Scientist: The target is the DUF1259 domain-containing protein from Saccharopolyspora sp. ASAGF58.

Target sequence: MGDPAHLAQVVRAALDATAIPPAAAAPAQQPAIDLDTAGIDNALGRRGSADGGIYRFTIARNDAAQDSGHVVPPGTGVNTALNFQPVGGGRAAINGDFVVTAPEVQNVIQALRRGEITWSNCTTNSLTDEPRLFYMHFWAVDNAVALAKALRTAVDATNAKPAQ

Starting binder sequence: SRRRRRRLRRRRLRLIREAKELLREEFGDEFGGFDNLEDYSEDDEEDAETLYETLQVYEEMFQYEEDADELRALREEAAEIFEEYEALN

This is the structural model for those sequences.
């Protein structure tokens, strides 16, 4: 029971159970994303980017300042974040944050619920008061394109900048 | 029963109106999103659950505001409506 290698494995397993996937040490070439990324992009009307085996979207708001020049902690920025982690068979474990104003909450909840996406709110207010921003953390595991369609409805319920 | 569903519908519609008034007083014109609560079916269990969940989020978002106790009371009533609606199904 006192084997250091066993203890390290137990600690790693607990961290994995409670955490966002660890950042991969990426070489010069990204691994292929095992998802229908074209289908996800079409559903969201936006292009994602691969980062360490995760397919990510960062979506700015029309009404929030963007150029702080600082690296911000997760869950404290002004951008909606959608992350798709492949889990095989065209399915993804998704997580992220919607950045919302109070009037946007009901439609975002409705979209997430209809997509069977779990959420919890974060009550951290933006450091700027204009607009007053709130965070809704979400997660689910399902077919990635189906989730992307539900997330699109939620993104459209926010004051999201149009895709470039 | 049909009679019990009608009572729940009337309570839900009253609760929607009270929640709209409270949040408009707190946030004024920026709170046009509450008009969406009127799009829900009066007898739809999904609409009752969505109302309850929306008010839970507002209670947490505004927990330090002067109207936080009123939001909590509205959320608690929405939970009662949702539980009674579930009991009919």
């Amino acid at each position: 029971m006192g084997d250091p290698a066993h203890l390290a494995q137990v600690v790693r397993a607990a961290l994995d159970a409670t955490a966002i996937p660890p950042a991969a040490a990426a070489p010069a070439q990204q691994p292929a994303i095992d998802l229908d990324t074209a289908g996800i992009d079409n559903a969201l009307g936006r292009r994602g980017s691969a980062d360490g085996g995760i397919y990510r979207f960062t979506i700015a708001r029309n009404d929030a300042a963007q150029d702080s020049g600082h690296v911000v902690p997760p869950g404290t920025g002004v951008n909606t974040a959608l992350n798709f982690q492949p889990v095989g068979g065209g399915r993804a474990a998704i997580n992220g944050d919607f950045v919302v104003t109070a009037p946007e909450v009901q439609n975002v909840i409705q979209a997430l619920r209809r997509g069977e996406i779990t959420w919890s709110n974060c009550t951290t207010n933006s450091l700027t008061d204009e607009p007053r921003l709130f965070y809704m953390h979400f997660w689910a595991v399902d077919n990635a394109v189906a989730l992307a369609k539900a997330l699109r409805t939620a993104v459209d319920a926010t004051n999201a900048k149009p895709a470039q | 029963s049909r009679r019990r569903r009608r009572r729940l519908r009337r309570r839900r519609l009253r609760l929607i109106r009270e929640a709209k008034e409270l949040l408009r007083e707190e946030f004024g014109d920026e709170f046009g999103g509450f008009d969406n609560l009127e799009d829900y079916s009066e007898d739809d269990e999904e609409d009752a659950e969505t109302l309850y969940e929306t008010l839970q989020v507002y209670e947490e978002m505004f927990q330090y505001e002067e109207d936080a106790d009123e939001l909590r009371a509205l959320r608690e009533e929405a939970a009662e409506i949702f539980e009674e609606y579930e009991a009919l199904n």

Colleague: However plausible they seem, all structures and binding effects here are computed, not measured.

Scientist: Binder E46, in helix 3, forms a salt bridge with target R114. Would you keep E46D or drop it?

Colleague: Drop it; predicted binding suffers badly, and the binder has no reliable placement. Aspartate keeps the charge but is one carbon shorter, so it may not reach the arginine.

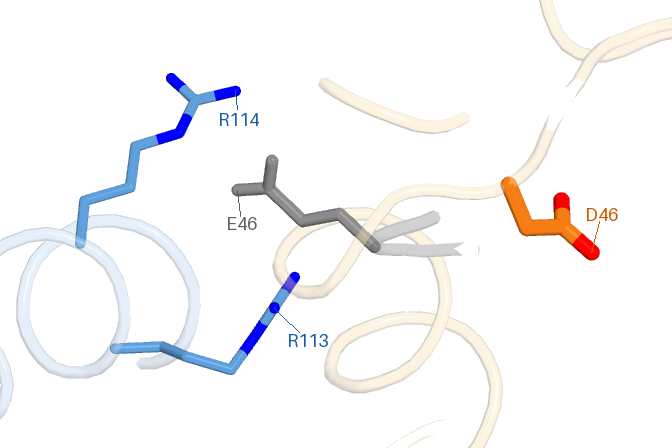
E46D overlaid on the earlier pose near target R113 and R114, with the old side chain gray, the new one orange and target residues blue. These views use one predicted model apiece and draw its polar contacts as dashes; the discussion ignores those that don't recur across predictions.

Scientist: Binder V57, in the same helix, rests against target V105 and I109. Does binding rise after V57I?

Colleague: No, it is predicted to fall steeply, leaving the docking uncertain. Isoleucine is also hydrophobic, but its extra carbon may crowd a snug site.

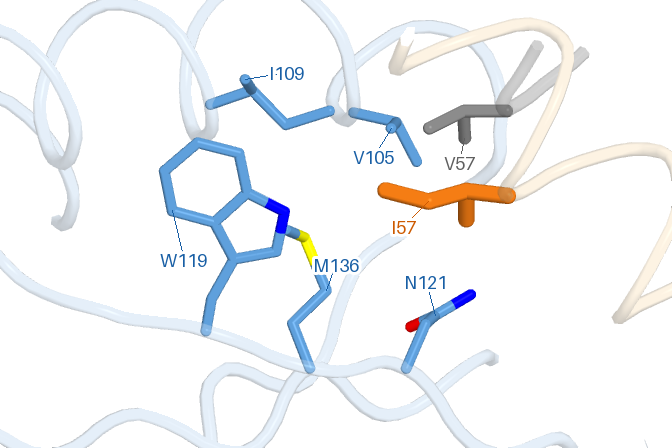
V57I with target V105, I109 and W119.

Scientist: Binder N36, in helix 2, has no lasting target contact. Is N36T bad news for binding?

Colleague: Yes, very bad news in the prediction, with no dependable binding arrangement. The contacts don't explain why.

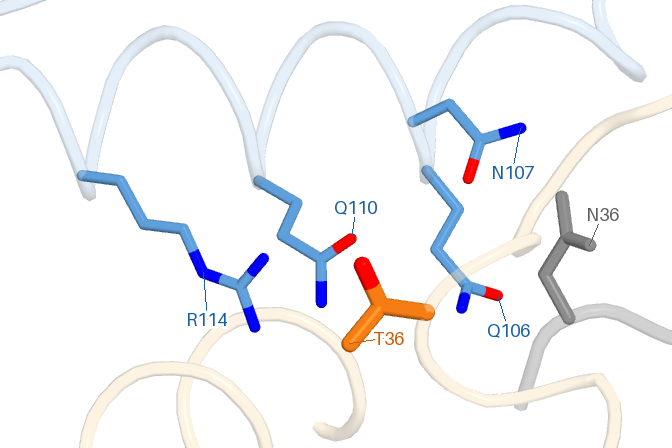
N36T overlaid on the earlier pose near target Q106 and N107.

Scientist: N36H+E60L changes that asparagine along with binder E60, which lies against target N121 from helix 3. Weaker or stronger?

Colleague: Much weaker, as modelled, and the complex is poorly defined. Leucine cannot hydrogen-bond through its side chain as glutamate can, but either mutation could be responsible.

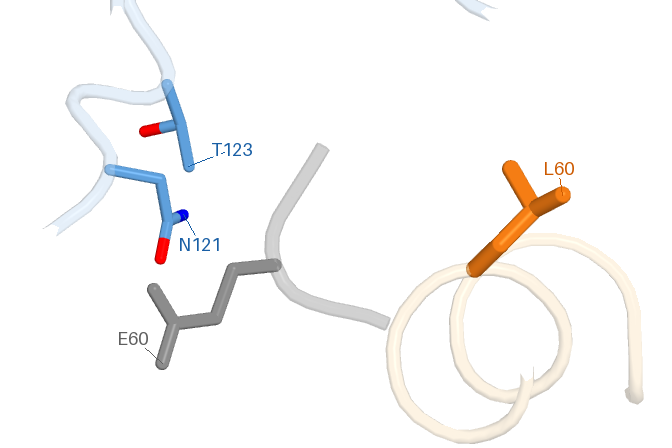
E60L overlaid on the earlier pose near target N121 and T123.

Scientist: In a binder loop, Q63 grazes target T123 and E65 forms a salt bridge with target R132. Summarise the consequence of Q63K+E65L.

Colleague: Reduced predicted binding, with no trustworthy placement. Removing an acid and adding a positive charge near an arginine could both hurt. The starting design remains the baseline.

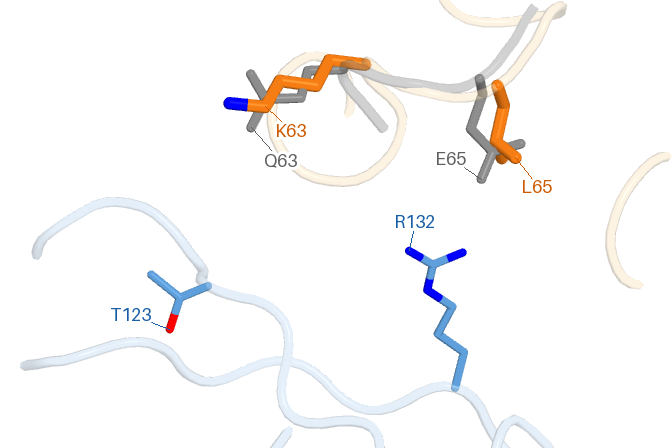
Q63K+E65L with target T123 and R132.

Scientist: Binder T50, in helix 3, only brushes target R113. Keep T50I or drop it?

Colleague: Keep it; predicted binding improves greatly, making this the baseline. I50 packs against target Q106 and Q110, while binder V57 and M61 gain contact with target C122. The larger, nonpolar side chain probably fills space along the carbon portions of those glutamines.

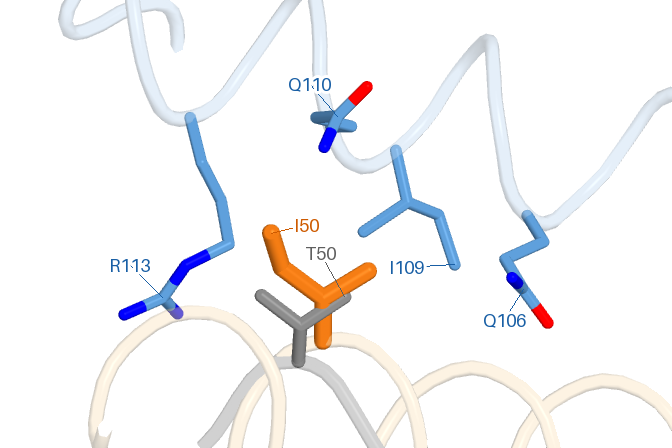
T50I with target Q106, I109, Q110 and R113.

Scientist: Binder I16 and K20, in helix 1, make no steady contact with the target. Does I16S+K20Q raise binding?

Colleague: No, computed binding falls sharply and the docking becomes unreliable. Losing a hydrophobic side chain and a charge might unsettle the binder's own fold, though the contacts offer no explanation.

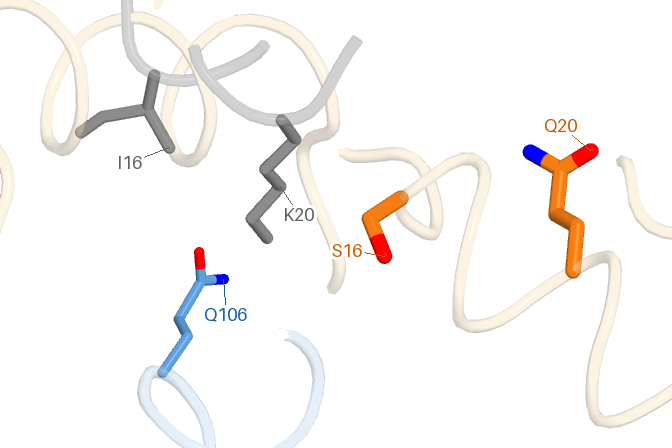
I16S+K20Q overlaid on the earlier pose, with target Q106.

Scientist: Binder E60 now just skims target N121 and C122. Is E60L by itself bad news?

Colleague: Yes, it is predicted to bind far worse, with no clear placement. So E60L needs no second mutation to do harm here, suggesting that this spot prefers a polar side chain.

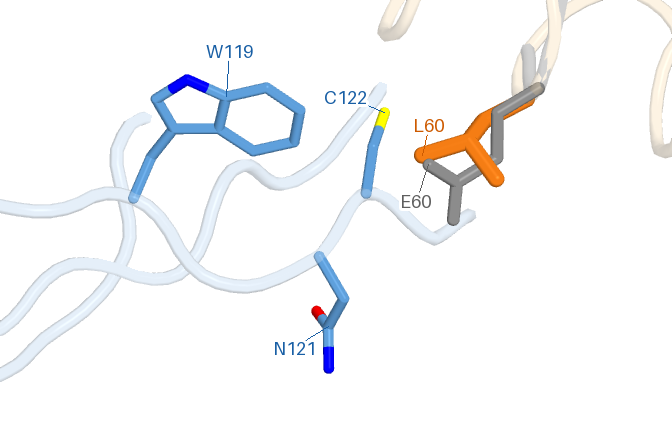
E60L with target W119, N121 and C122.

Scientist: In this baseline, neither binder Y40, in a loop, nor D47, in helix 3, touches the target consistently. Weaker or stronger with Y40G+D47R?

Colleague: Far weaker in the model, which cannot settle on a complex. Glycine may loosen the loop, or the new arginine may repel the target's arginines; the effects can't be separated.

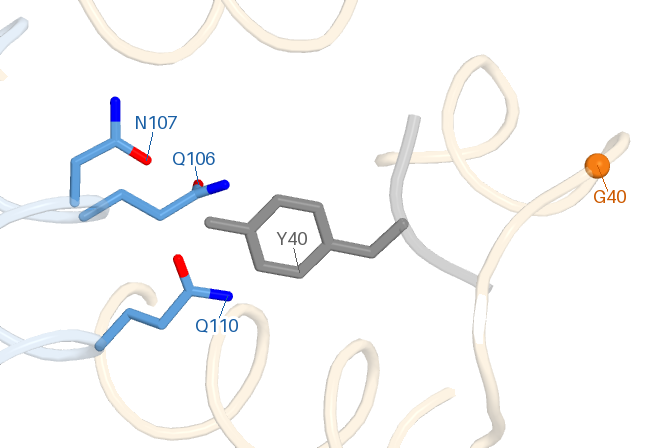
Y40G overlaid on the earlier pose near target Q106, N107 and Q110.

Scientist: Binder F31, in helix 1, lightly touches target A102 and P103. What does F31D do to binding?

Colleague: It greatly reduces predicted binding and leaves the position of the binder in doubt. A charge probably fits poorly where a ring lay beside nonpolar residues.

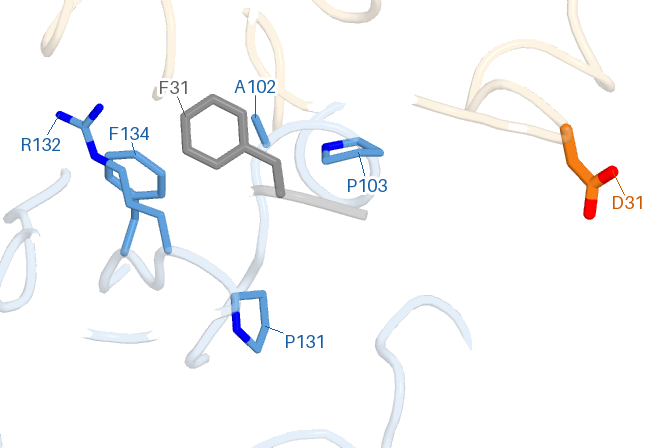
F31D overlaid on the earlier pose near target A102, P103, R132 and F134.

Scientist: Binder F34, in helix 2, has no persistent target contact. Would you keep F34L?

Colleague: Drop it; predicted binding suffers heavily. L34 makes no steady contact either, but the binder shifts and its F62 loses target F134. Perhaps the ring helps position the helices in this particular baseline.

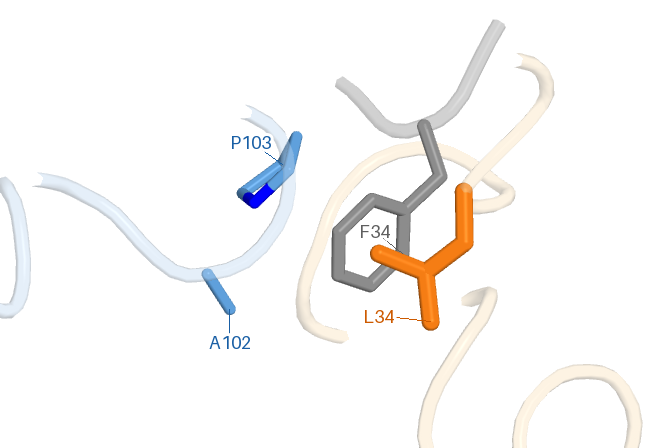
F34L with target A102 and P103.

Scientist: Binder E30, in helix 1, also lacks a stable target contact. Does binding rise after E30S?

Colleague: No, it is expected to fall a long way. S30 gains no partner, and binder F62 again loses target F134. The effect seems indirect, and its cause is unclear.

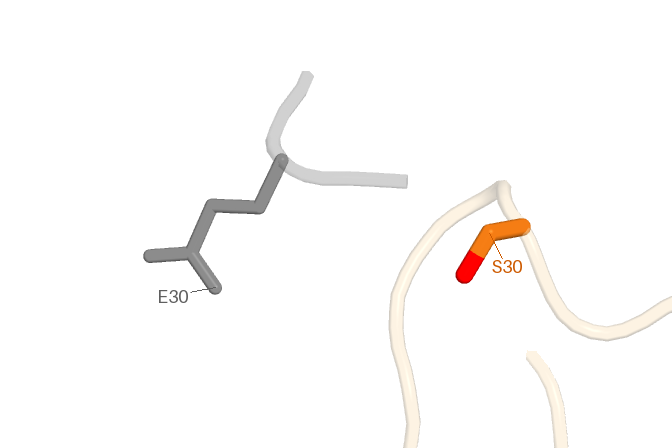
E30S with the old binder overlaid on the new pose and no target residue close enough to draw.

Scientist: Y40F+E46N changes binder Y40, still without a steady partner, and E46, which pairs with target R114. Is that bad news?

Colleague: Yes, predicted binding is far poorer, with no convincing docking. Asparagine cannot form the salt bridge, which fits the E46D result, but losing tyrosine's hydroxyl may matter too.

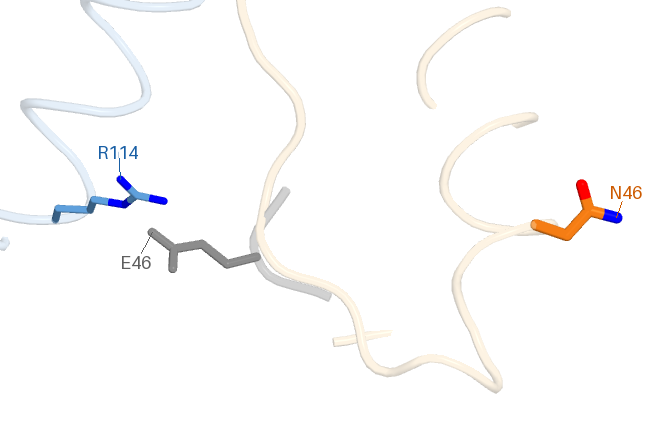
E46N overlaid on the earlier pose near target R114.

Scientist: F34V+E53F combines binder F34, with no regular contact, and E53 in helix 3, which packs against target R113 and W119 and forms a salt bridge with that arginine. Weaker or stronger?

Colleague: Much weaker by prediction, and the placement is unreliable. Phenylalanine removes the charge pairing and adds bulk. But shrinking F34 already hurts this baseline, so either could be the cause.

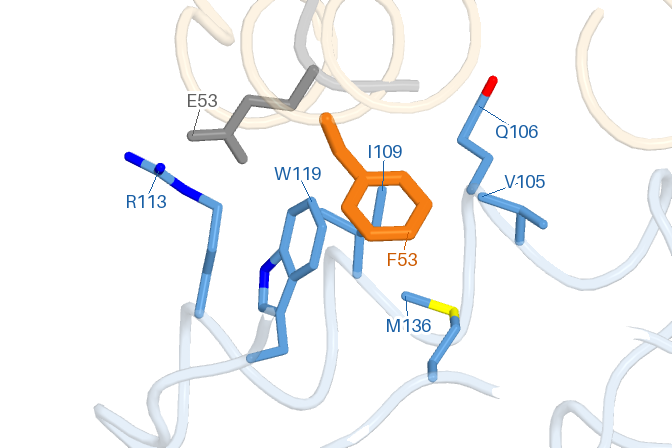
E53F overlaid on the earlier pose near target I109, R113 and W119.

Scientist: Binder F62, in helix 3, lies against target R132 and F134. Summarise the effect of F62E.

Colleague: Greatly reduced binding in the model, with no well-defined complex. Glutamate could in principle pair with the arginine, but the ring's packing probably matters more.

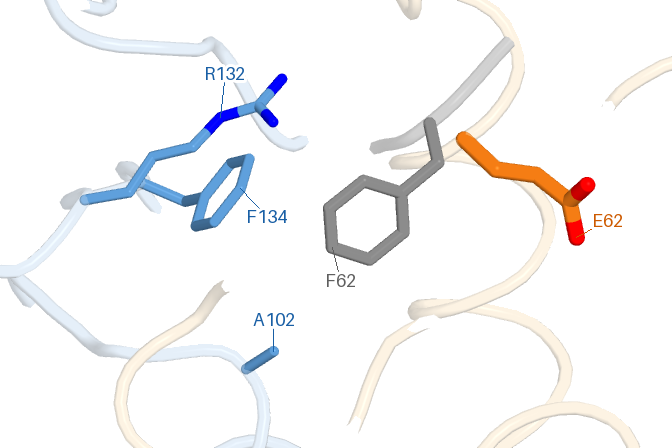
F62E overlaid on the earlier pose near target A102, R132 and F134.

Scientist: Binder T54, in helix 3, packs against target Q106, while I81, in helix 4, has no steady target contact. Keep or drop T54S+I81V?

Colleague: Keep it; predicted binding improves, and this becomes the baseline. S54 still packs against Q106 and now hydrogen-bonds to it, while V81 has no lasting contact. Binder E30 gains a salt bridge with target R132, and binder N36 and Y40 hydrogen-bond to the backbone of target P103 and Q106, respectively.

In exchange, binder E49 loses its salt bridge with target R113, and binder V57 and M61 leave target C122. The smaller serine may let the binder reseat, but neither mutation is tested alone.

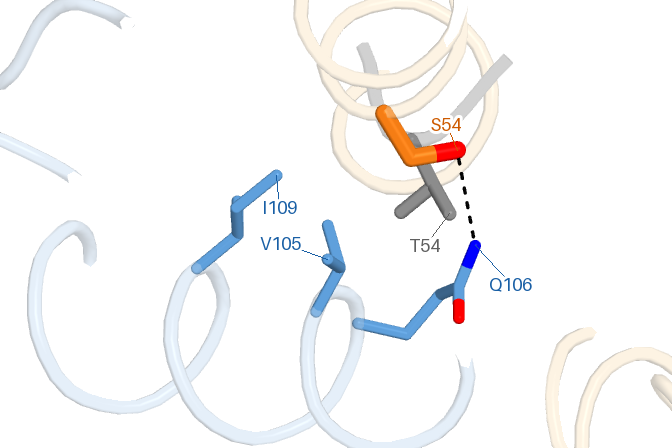
T54S with target V105, Q106 and I109.

Scientist: Binder F34 now rests on target A102. Does F34L raise binding from this baseline?

Colleague: No, predicted binding stays about flat, so the baseline stands. L34 still packs against A102, although binder E30 loses its bridge to target R132 and binder E60 its packing on target N121. Leucine seems adequate in this arrangement, so a mutation's cost can depend on the rest of the design.

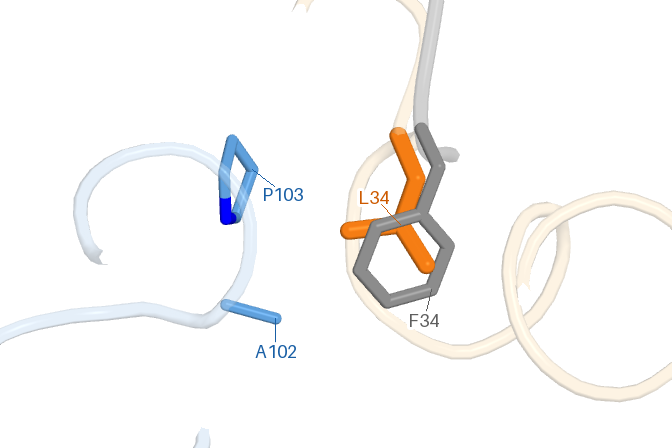
F34L with target A102 and P103.

Scientist: Which design is best overall?

Colleague: The one carrying T50I+T54S+I81V. It has a confidently modelled interface and is predicted to bind far better than the start.

Final sequence: SRRRRRRLRRRRLRLIREAKELLREEFGDEFGGFDNLEDYSEDDEEDAEILYESLQVYEEMFQYEEDADELRALREEAAEVFEEYEALN

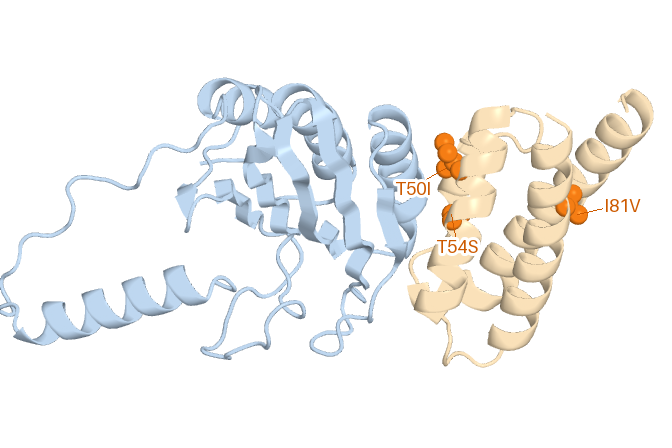
The final complex, with the target pale blue, the binder pale orange and side chains that differ from the start as orange spheres.

Scientist: What does this target want from a binder?

Colleague: The predictions favor an interface carried mainly by binder helix 3, with a hydrophobic center. That means isoleucine at 50 against target Q106, I109 and Q110, and valine at 57 against target V105 and W119. Binder Y58, M61 and F62 gather around target A102, with binder F34 alongside and F31 on target R132 and F134.

Around that center they favor glutamates: binder E46 for target R114, E53 for R113, E30 and E65 for R132, and E60 for N121. Target Q106 suits hydrogen-bonding partners, here binder Y40, S54 and Y58.

They argue against shortening E46, enlarging V57, putting leucine at 60 or replacing the rings at 31 and 62 with acids. Even binder residues with no steady contact, such as E30 and N36 in earlier baselines, can be costly to change.